# Designing a minibinder for a cyanobacterial isopropylmalate/homocitrate/citramalate synthase

The target is a protein from Cyanobacteriota annotated as an isopropylmalate/homocitrate/citramalate synthase, and the sequence here may be one domain of it. The site is mostly helical, with aromatic and aliphatic side chains lying beside polar ones.

Target sequence: MAQEQEPELQNFLYHKSSYRGKFTPQRLVFNANLQEFATRVTYVCNLQTLGKISAEDAYEQISQLWEQLKRSYLELGIASDTEH

The binder has 75 residues and meets this site with two helices joined by a loop.

Starting design: SMLADVRKRKRDFKRAHRLLMRLLKDLFEAAKKSDGISAKQIEDLMKRLDGNYKANMKFLNELEKEAAEIERRNQ

Structure prediction before any mutation:
């Protein structure tokens, strides 16, 4: 099932592409986790630049968010070539 | 001082952003080896966060100019 096609070429030819790799519930969950991560990191950065939290506190919060994202990616098994 | 505090916030924010982008690039490269769709999504997230960085740096640069002007007036 792994056909190697450029994602950009697929987007050019078709809006949703006839091949985008495997569509799985795991990838949908990961995308949602990415969006949540981006939203939360953005909020922490804004608090830091406004001076409302310290740089150390911002770093800790972002590090915790990062560890959550990394762990969720690994647990979903998207990186594994073994899908059985 | 106000100016020194703003300059420290700028340095700290730049450092945090560089570290974050390095971590996301590592995840992006790992995803490329297994799933191009996930890699593209991570890349788009990095672009989104870079946009937020630029907006925050613009704010901090404006704050720095204001703080510097206040210090100059108080001389």

All the structures and effects on binding described here come from a prediction model, not from laboratory measurements. Each candidate is compared with the working design, meaning the best so far, which at first is the starting design.

## Helix 2 and its polar partners

The first candidate carries L60A, which per the model probably lowers affinity for the target. Binder L60, on helix 2, rests against target T49, and with alanine the binder has no reliable placement. Threonine offers a methyl group for nonpolar packing, and alanine is presumably too short to reach it.

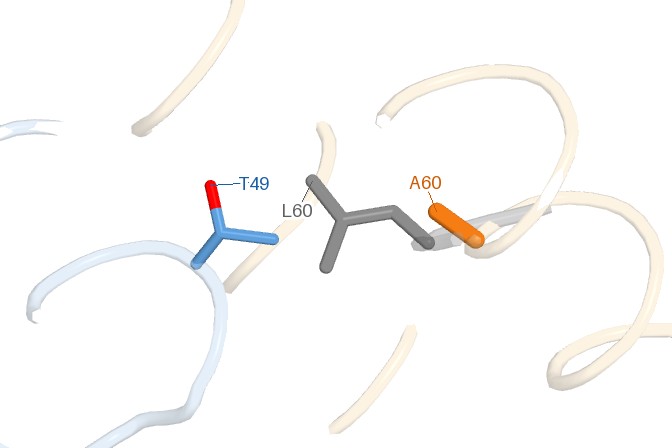
L60A beside target T49, with the old side chain in gray, the new one in orange and the target in blue. Only one of the repeated predictions is pictured each time, with dashes for its possible hydrogen bonds; the text follows the consensus of the predictions, so the two can differ.

Next comes R48P, and all told this variant is predicted to bind the target far more weakly. Binder R48 hydrogen-bonds to target Q35, whereas the proline variant yields no trustworthy complex. Proline cannot replace that bond and also lacks the backbone NH a helix relies on, so helix 2 itself may suffer.

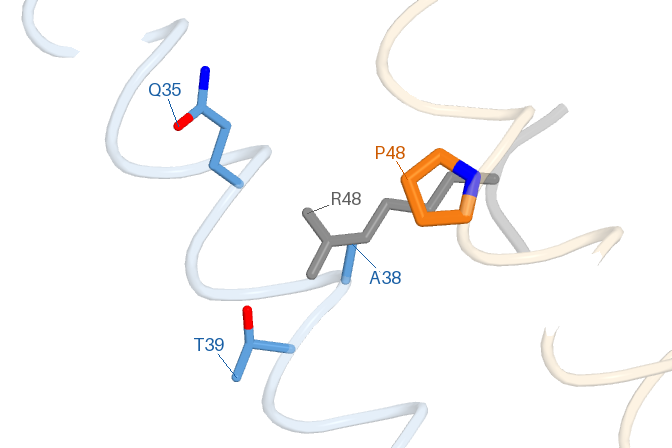
R48P with target Q35, A38 and T39.

Once L60N is made, the modelled interaction with the target is undermined. The leucine that touches target T49 is gone again, and the binder's position becomes uncertain. Asparagine is close to leucine in size but polar, so together with the alanine result this suggests that both reach and nonpolar character matter.

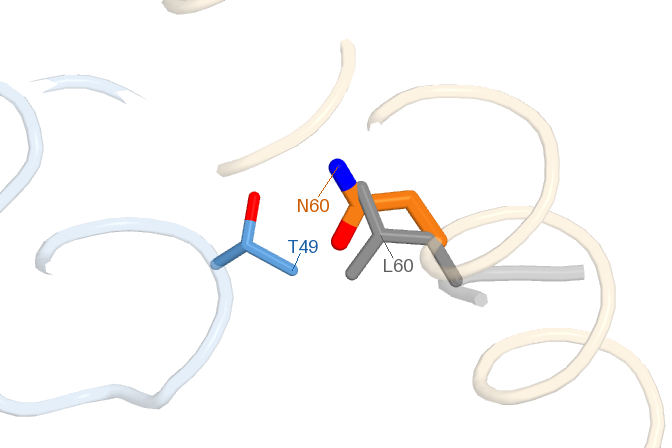
L60N next to target T49.

## The hydrophobic core and its borders

The fourth candidate combines L24W, I42Y and L45Y, which the model expects to lower affinity sharply. In the working design, binder L24 lies against target W66, binder I42 against target F30 and L34, and binder L45 against target L34, F37 and A38. No convincing complex emerges with the aromatic replacements. They may overfill the core, though no single edit can be blamed.

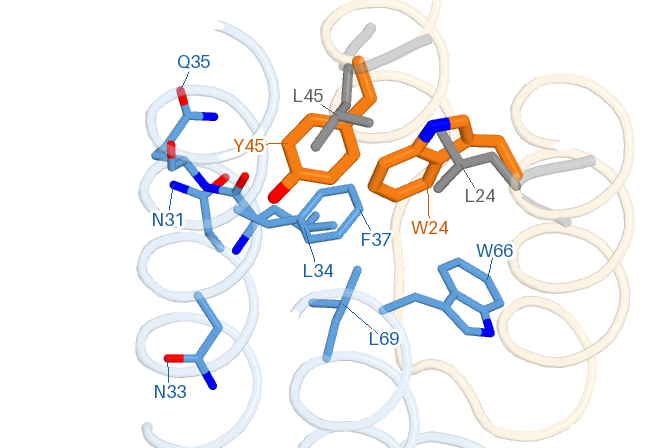
L45Y and L24W overlaid on the working design's pose, near target L34, F37, W66 and L69.

All told, the variant with L23I, I37R and L60V is computed to bind much more weakly. Binder L23 and L60 contact target W66 and T49 respectively, while binder I37 has no consistent partner. The variant cannot be placed reliably. Beta-branched replacements could spoil the leucines' packing, and the new arginine could be repelled by target R27, but these effects are not separated.

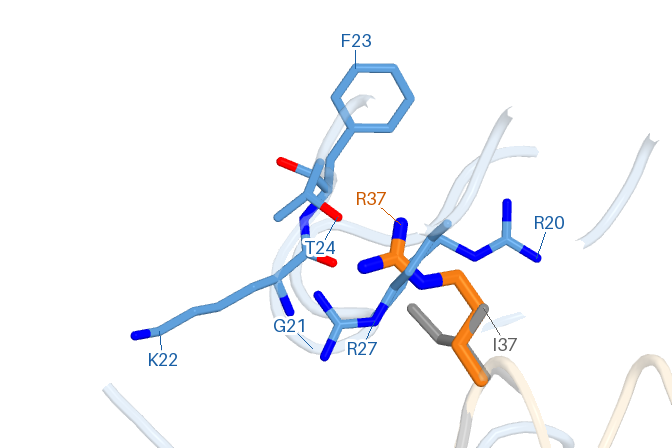
I37R overlaid on the working design's pose, near target R20, K22, F23 and R27.

With R9M, the predicted interaction is badly undermined. Binder R9, on helix 1, hydrogen-bonds to the backbone of target T49 and L50 and leans on target G51. Methionine keeps a long side chain but has no donors for backbone carbonyls, which plausibly explains why the binder no longer finds a definite position.

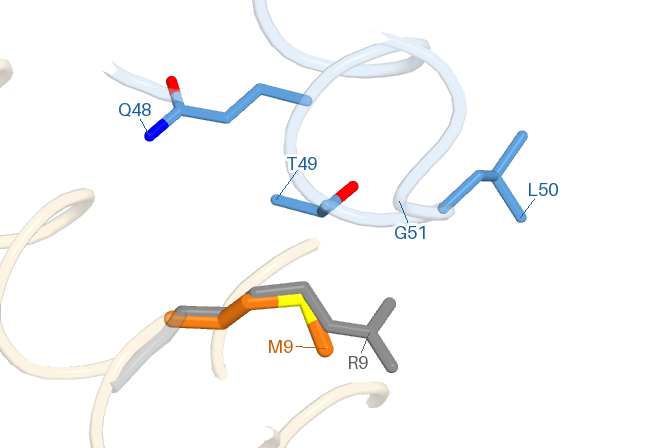
R9M overlaid on the working design's pose, with target Q48, T49, L50 and G51.

Per the model, D35L, I37V and L45R together probably cause a large drop in affinity. Binder D35, in the loop, forms a salt bridge with target R27 and touches target I78. Leucine cannot keep that bridge, and arginine at binder position 45 brings a charge toward target L34 and F37. Either could contribute, as could the edit at binder I37, but the new complex is too uncertain to tell.

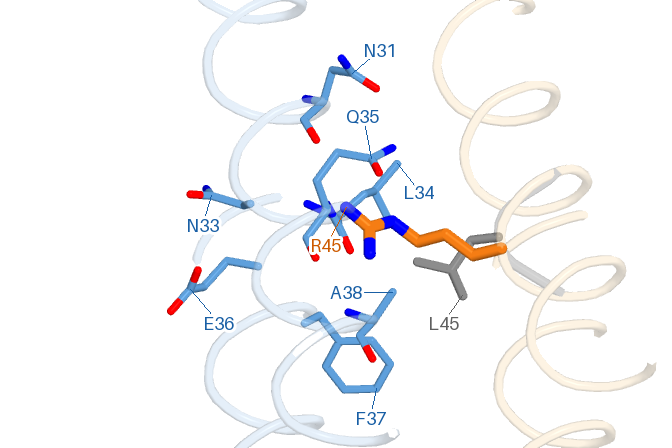
L45R overlaid on the working design's pose, near target L34, Q35, F37 and A38.

The L23V variant is expected to bind the target far more weakly. Binder L23 sits against target W66, and with valine no dependable arrangement appears. Valine is shorter and less comfortable in a helix, so being hydrophobic seems insufficient here.

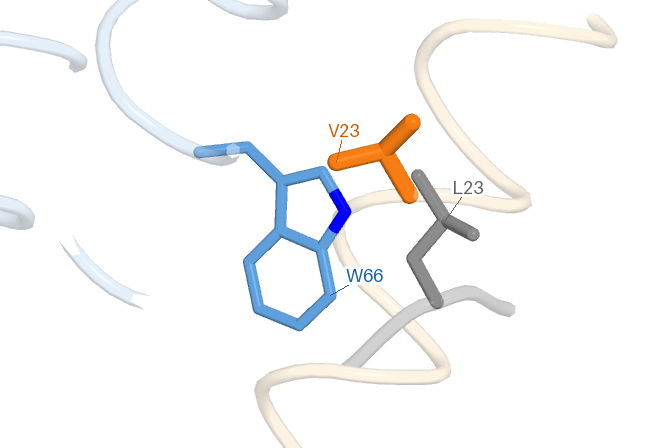
L23V beside target W66.

Once N56Q is made, the computed interaction is severely weakened. Binder N56, on helix 2, hydrogen-bonds to target N46 and T49 and also packs against that threonine. Glutamine offers the same amide, yet the binder's placement becomes doubtful. The extra methylene may push the amide out of register with its partners.

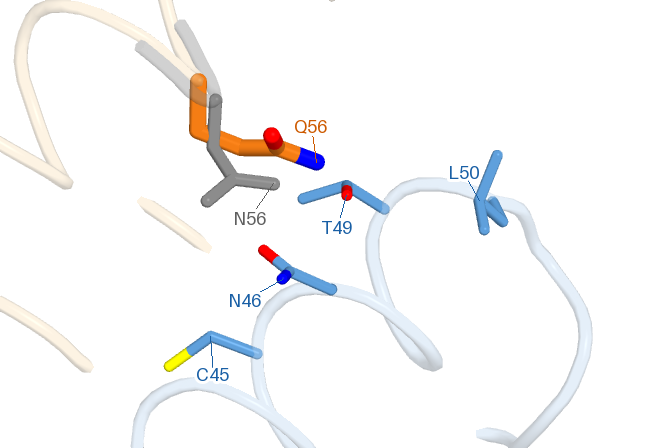
N56Q overlaid on the working design's pose, with target C45, N46, T49 and L50.

The tenth candidate brings D12N, L49I and L60E, which per the model probably lower affinity a great deal. Beforehand, binder D12 touches target A55, binder L49 covers target A38 and V41, and binder L60 meets target T49. Afterward there is no credible pose to inspect. Glutamate would go against the apparent nonpolar preference at position 60, although the other edits may matter too.

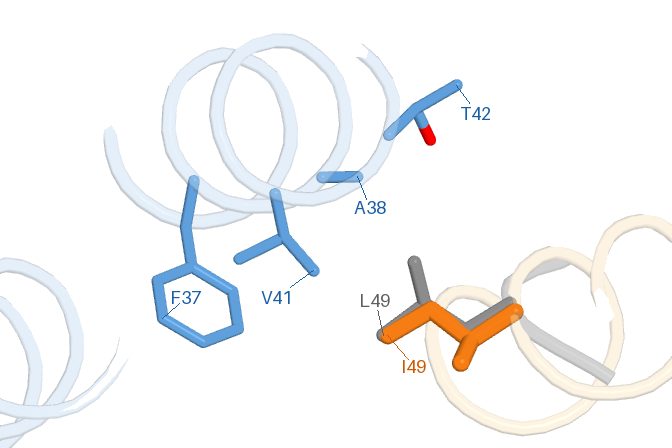
L49I overlaid on the working design's pose, with target F37, A38, V41 and T42.

All told, the L23F variant is predicted to bind much more weakly. A phenyl ring might look like a natural partner for target W66, but the leucine's contact gives way to an unresolved complex. Since smaller valine also loses, the likely requirement is leucine's particular shape.

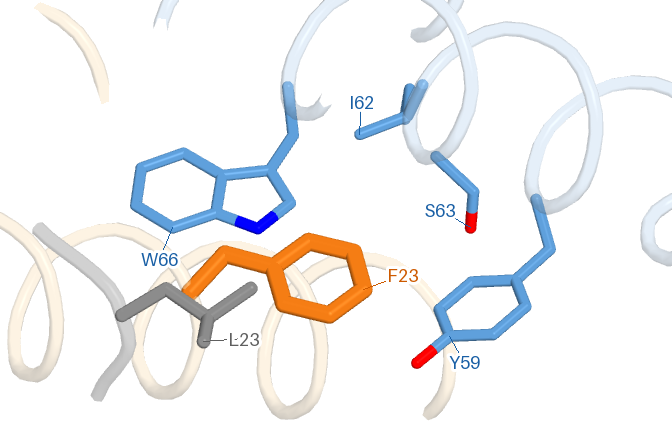
L23F among target Y59, I62, S63 and W66.

## Along helix 2 and into the loop

Once R15A, L45V and F59Y are made, the modelled interaction is greatly strengthened, and this candidate becomes the working design. Binder position 15 has no lasting target contact before or after. Binder V45 keeps target L34 and A38 but gives up target F37, and binder Y59 lies on target T49 and L50 as the phenylalanine does. Elsewhere, binder R9 loses its backbone bond to target L50 and its contact with target G51.

These contacts do not explain the gain. Alanine may stabilize helix 1, or valine may let the helices settle more comfortably, but the credit belongs to the set.

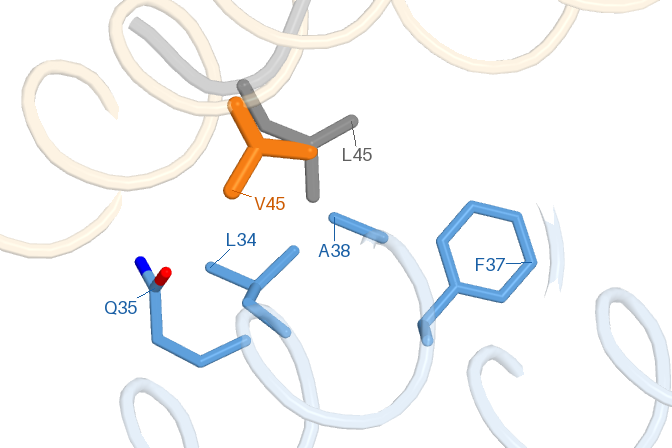
L45V with target L34, Q35, F37 and A38.

On this new background, the model suggests that L23F, D35T and Y59L lower affinity steeply. They replace the leucine against target W66, the charge paired with target R27, and the ring over target T49 and L50, leaving no well-defined complex. L23F is already damaging alone in the starting design, so the result says little about the other two.

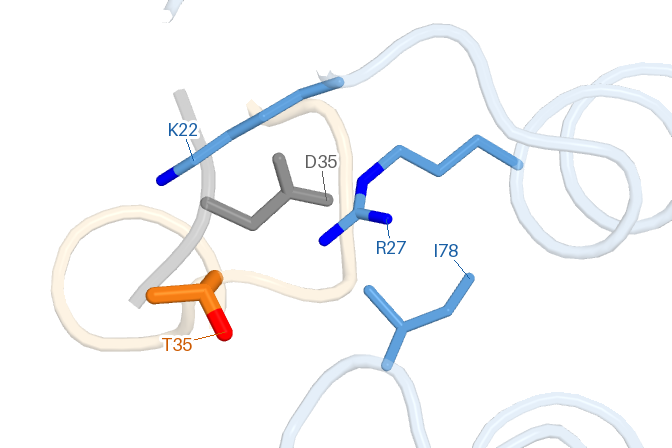
D35T overlaid on the working design's pose, with target K22, R27 and I78.

Overall, the variant with S38L, R48F and N52L is computed to bind far more weakly. Binder S38 touches target F30, and leucine extends that to target Y73 and L76. Binder R48 hydrogen-bonds to target Q35 and T39 and packs against target A38, whereas phenylalanine only grazes target T42. Binder L52 keeps the asparagine's contact with target T42 but loses its hydrogen bond to target N46.

Other contacts shift as well. Binder R9 gains target G51 and binder I37 gains target Y19, while binder L49 leaves target A38 and V41 and binder D35 leaves target I78. The added nonpolar contact apparently cannot repay the lost hydrogen bonds and packing along helix 2.

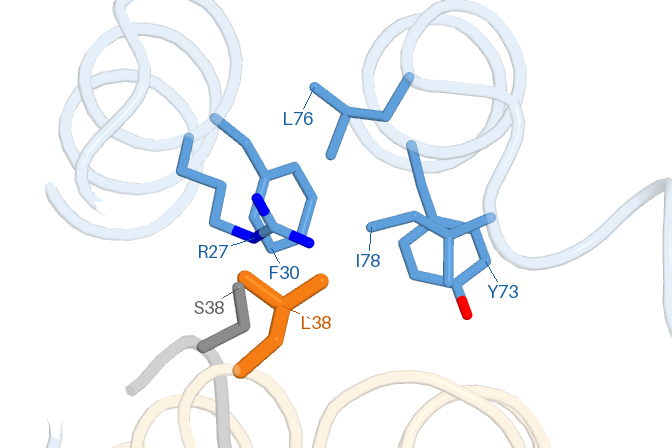
S38L with target R27, F30, Y73, L76 and I78.

With I37M, Q41M and L60A in place, the predicted interaction is heavily undermined. In the working design, binder I37 rests on target F23 and R27, binder Q41 on target N31, and binder L60 on target T49. The variant has no settled placement. L60A is unfavorable alone in the starting design, and the flexible methionines may add to the cost.

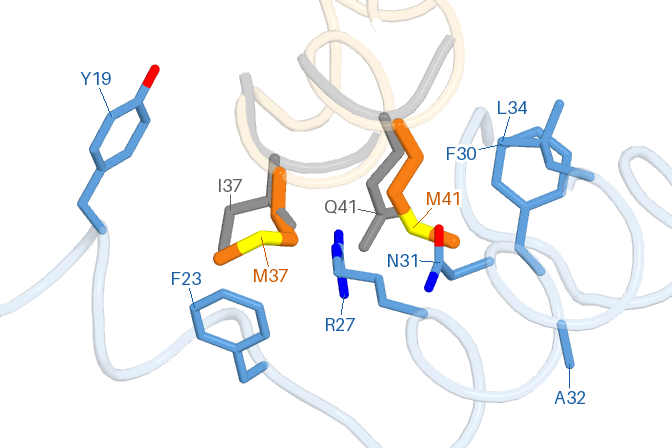
Q41M and I37M overlaid on the working design's pose, near target F23, R27, F30 and N31.

## Helix 1 opposite target C45

Per the model, F13R probably boosts affinity for the target, and the edit is carried forward. Binder F13 contacts target C45 and T49, while arginine keeps only the cysteine. Nearby, binder R9 regains its backbone bond to target L50 and its contact with target G51. Binder L20 picks up target V41, and binder D35 loses target I78. A flexible side chain in place of a rigid ring may let helix 1 seat better, since the new charge forms no salt bridge with the target.

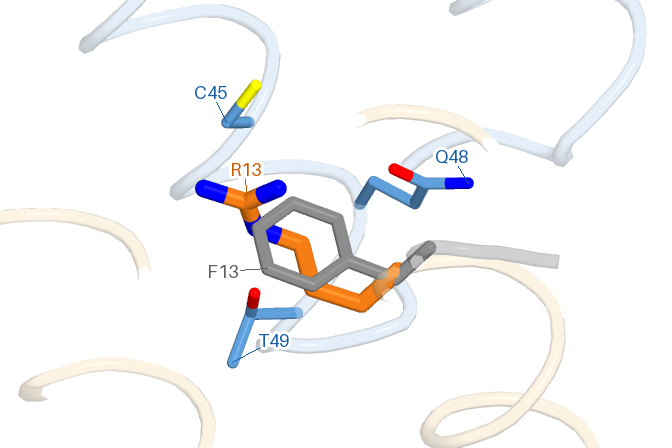
F13R with target C45, Q48 and T49.

## What this target wants from a binder

The best design overall carries F13R, R15A, L45V and F59Y. It is predicted to bind far better than the starting design, with a confidently modelled interface.

Final design: SMLADVRKRKRDRKAAHRLLMRLLKDLFEAAKKSDGISAKQIEDVMKRLDGNYKANMKYLNELEKEAAEIERRNQ

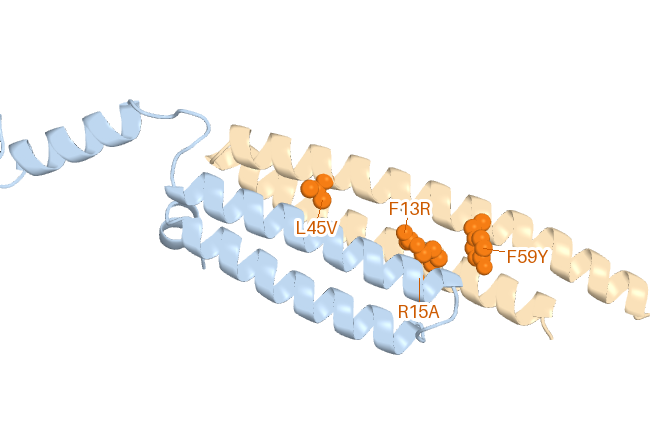
The final complex, with the target in pale blue, the binder in pale orange and side chains that differ from the start as orange spheres.

The predictions favor a closely fitted aliphatic core. Binder L20, L23, L24 and L27 cover a target surface that includes F37, W66 and Y73, while binder I42, V45 and L49 meet target F30, L34, A38 and V41. Single edits support leucine at binder position 23, and also at position 60 against target T49.

Around that core, they favor precisely placed polar groups: binder R9 at the backbone of target T49 and L50, and binder N56 at target N46 and T49. The hydrogen bonds of binder R48 and N52 and the salt bridge of binder D35 also look worth keeping, though that evidence comes from a proline or from combined edits. Arginine is preferred over phenylalanine at binder position 13, while binder A15, V45 and Y59 are supported only as a group.

The predictions argue against proline within helix 2, against added bulk or charge in the core, and against trading hydrogen bonds for greasy contact. Even conservative edits such as L23V and N56Q carry a large predicted cost, so side-chain length and shape deserve as much attention as chemical class.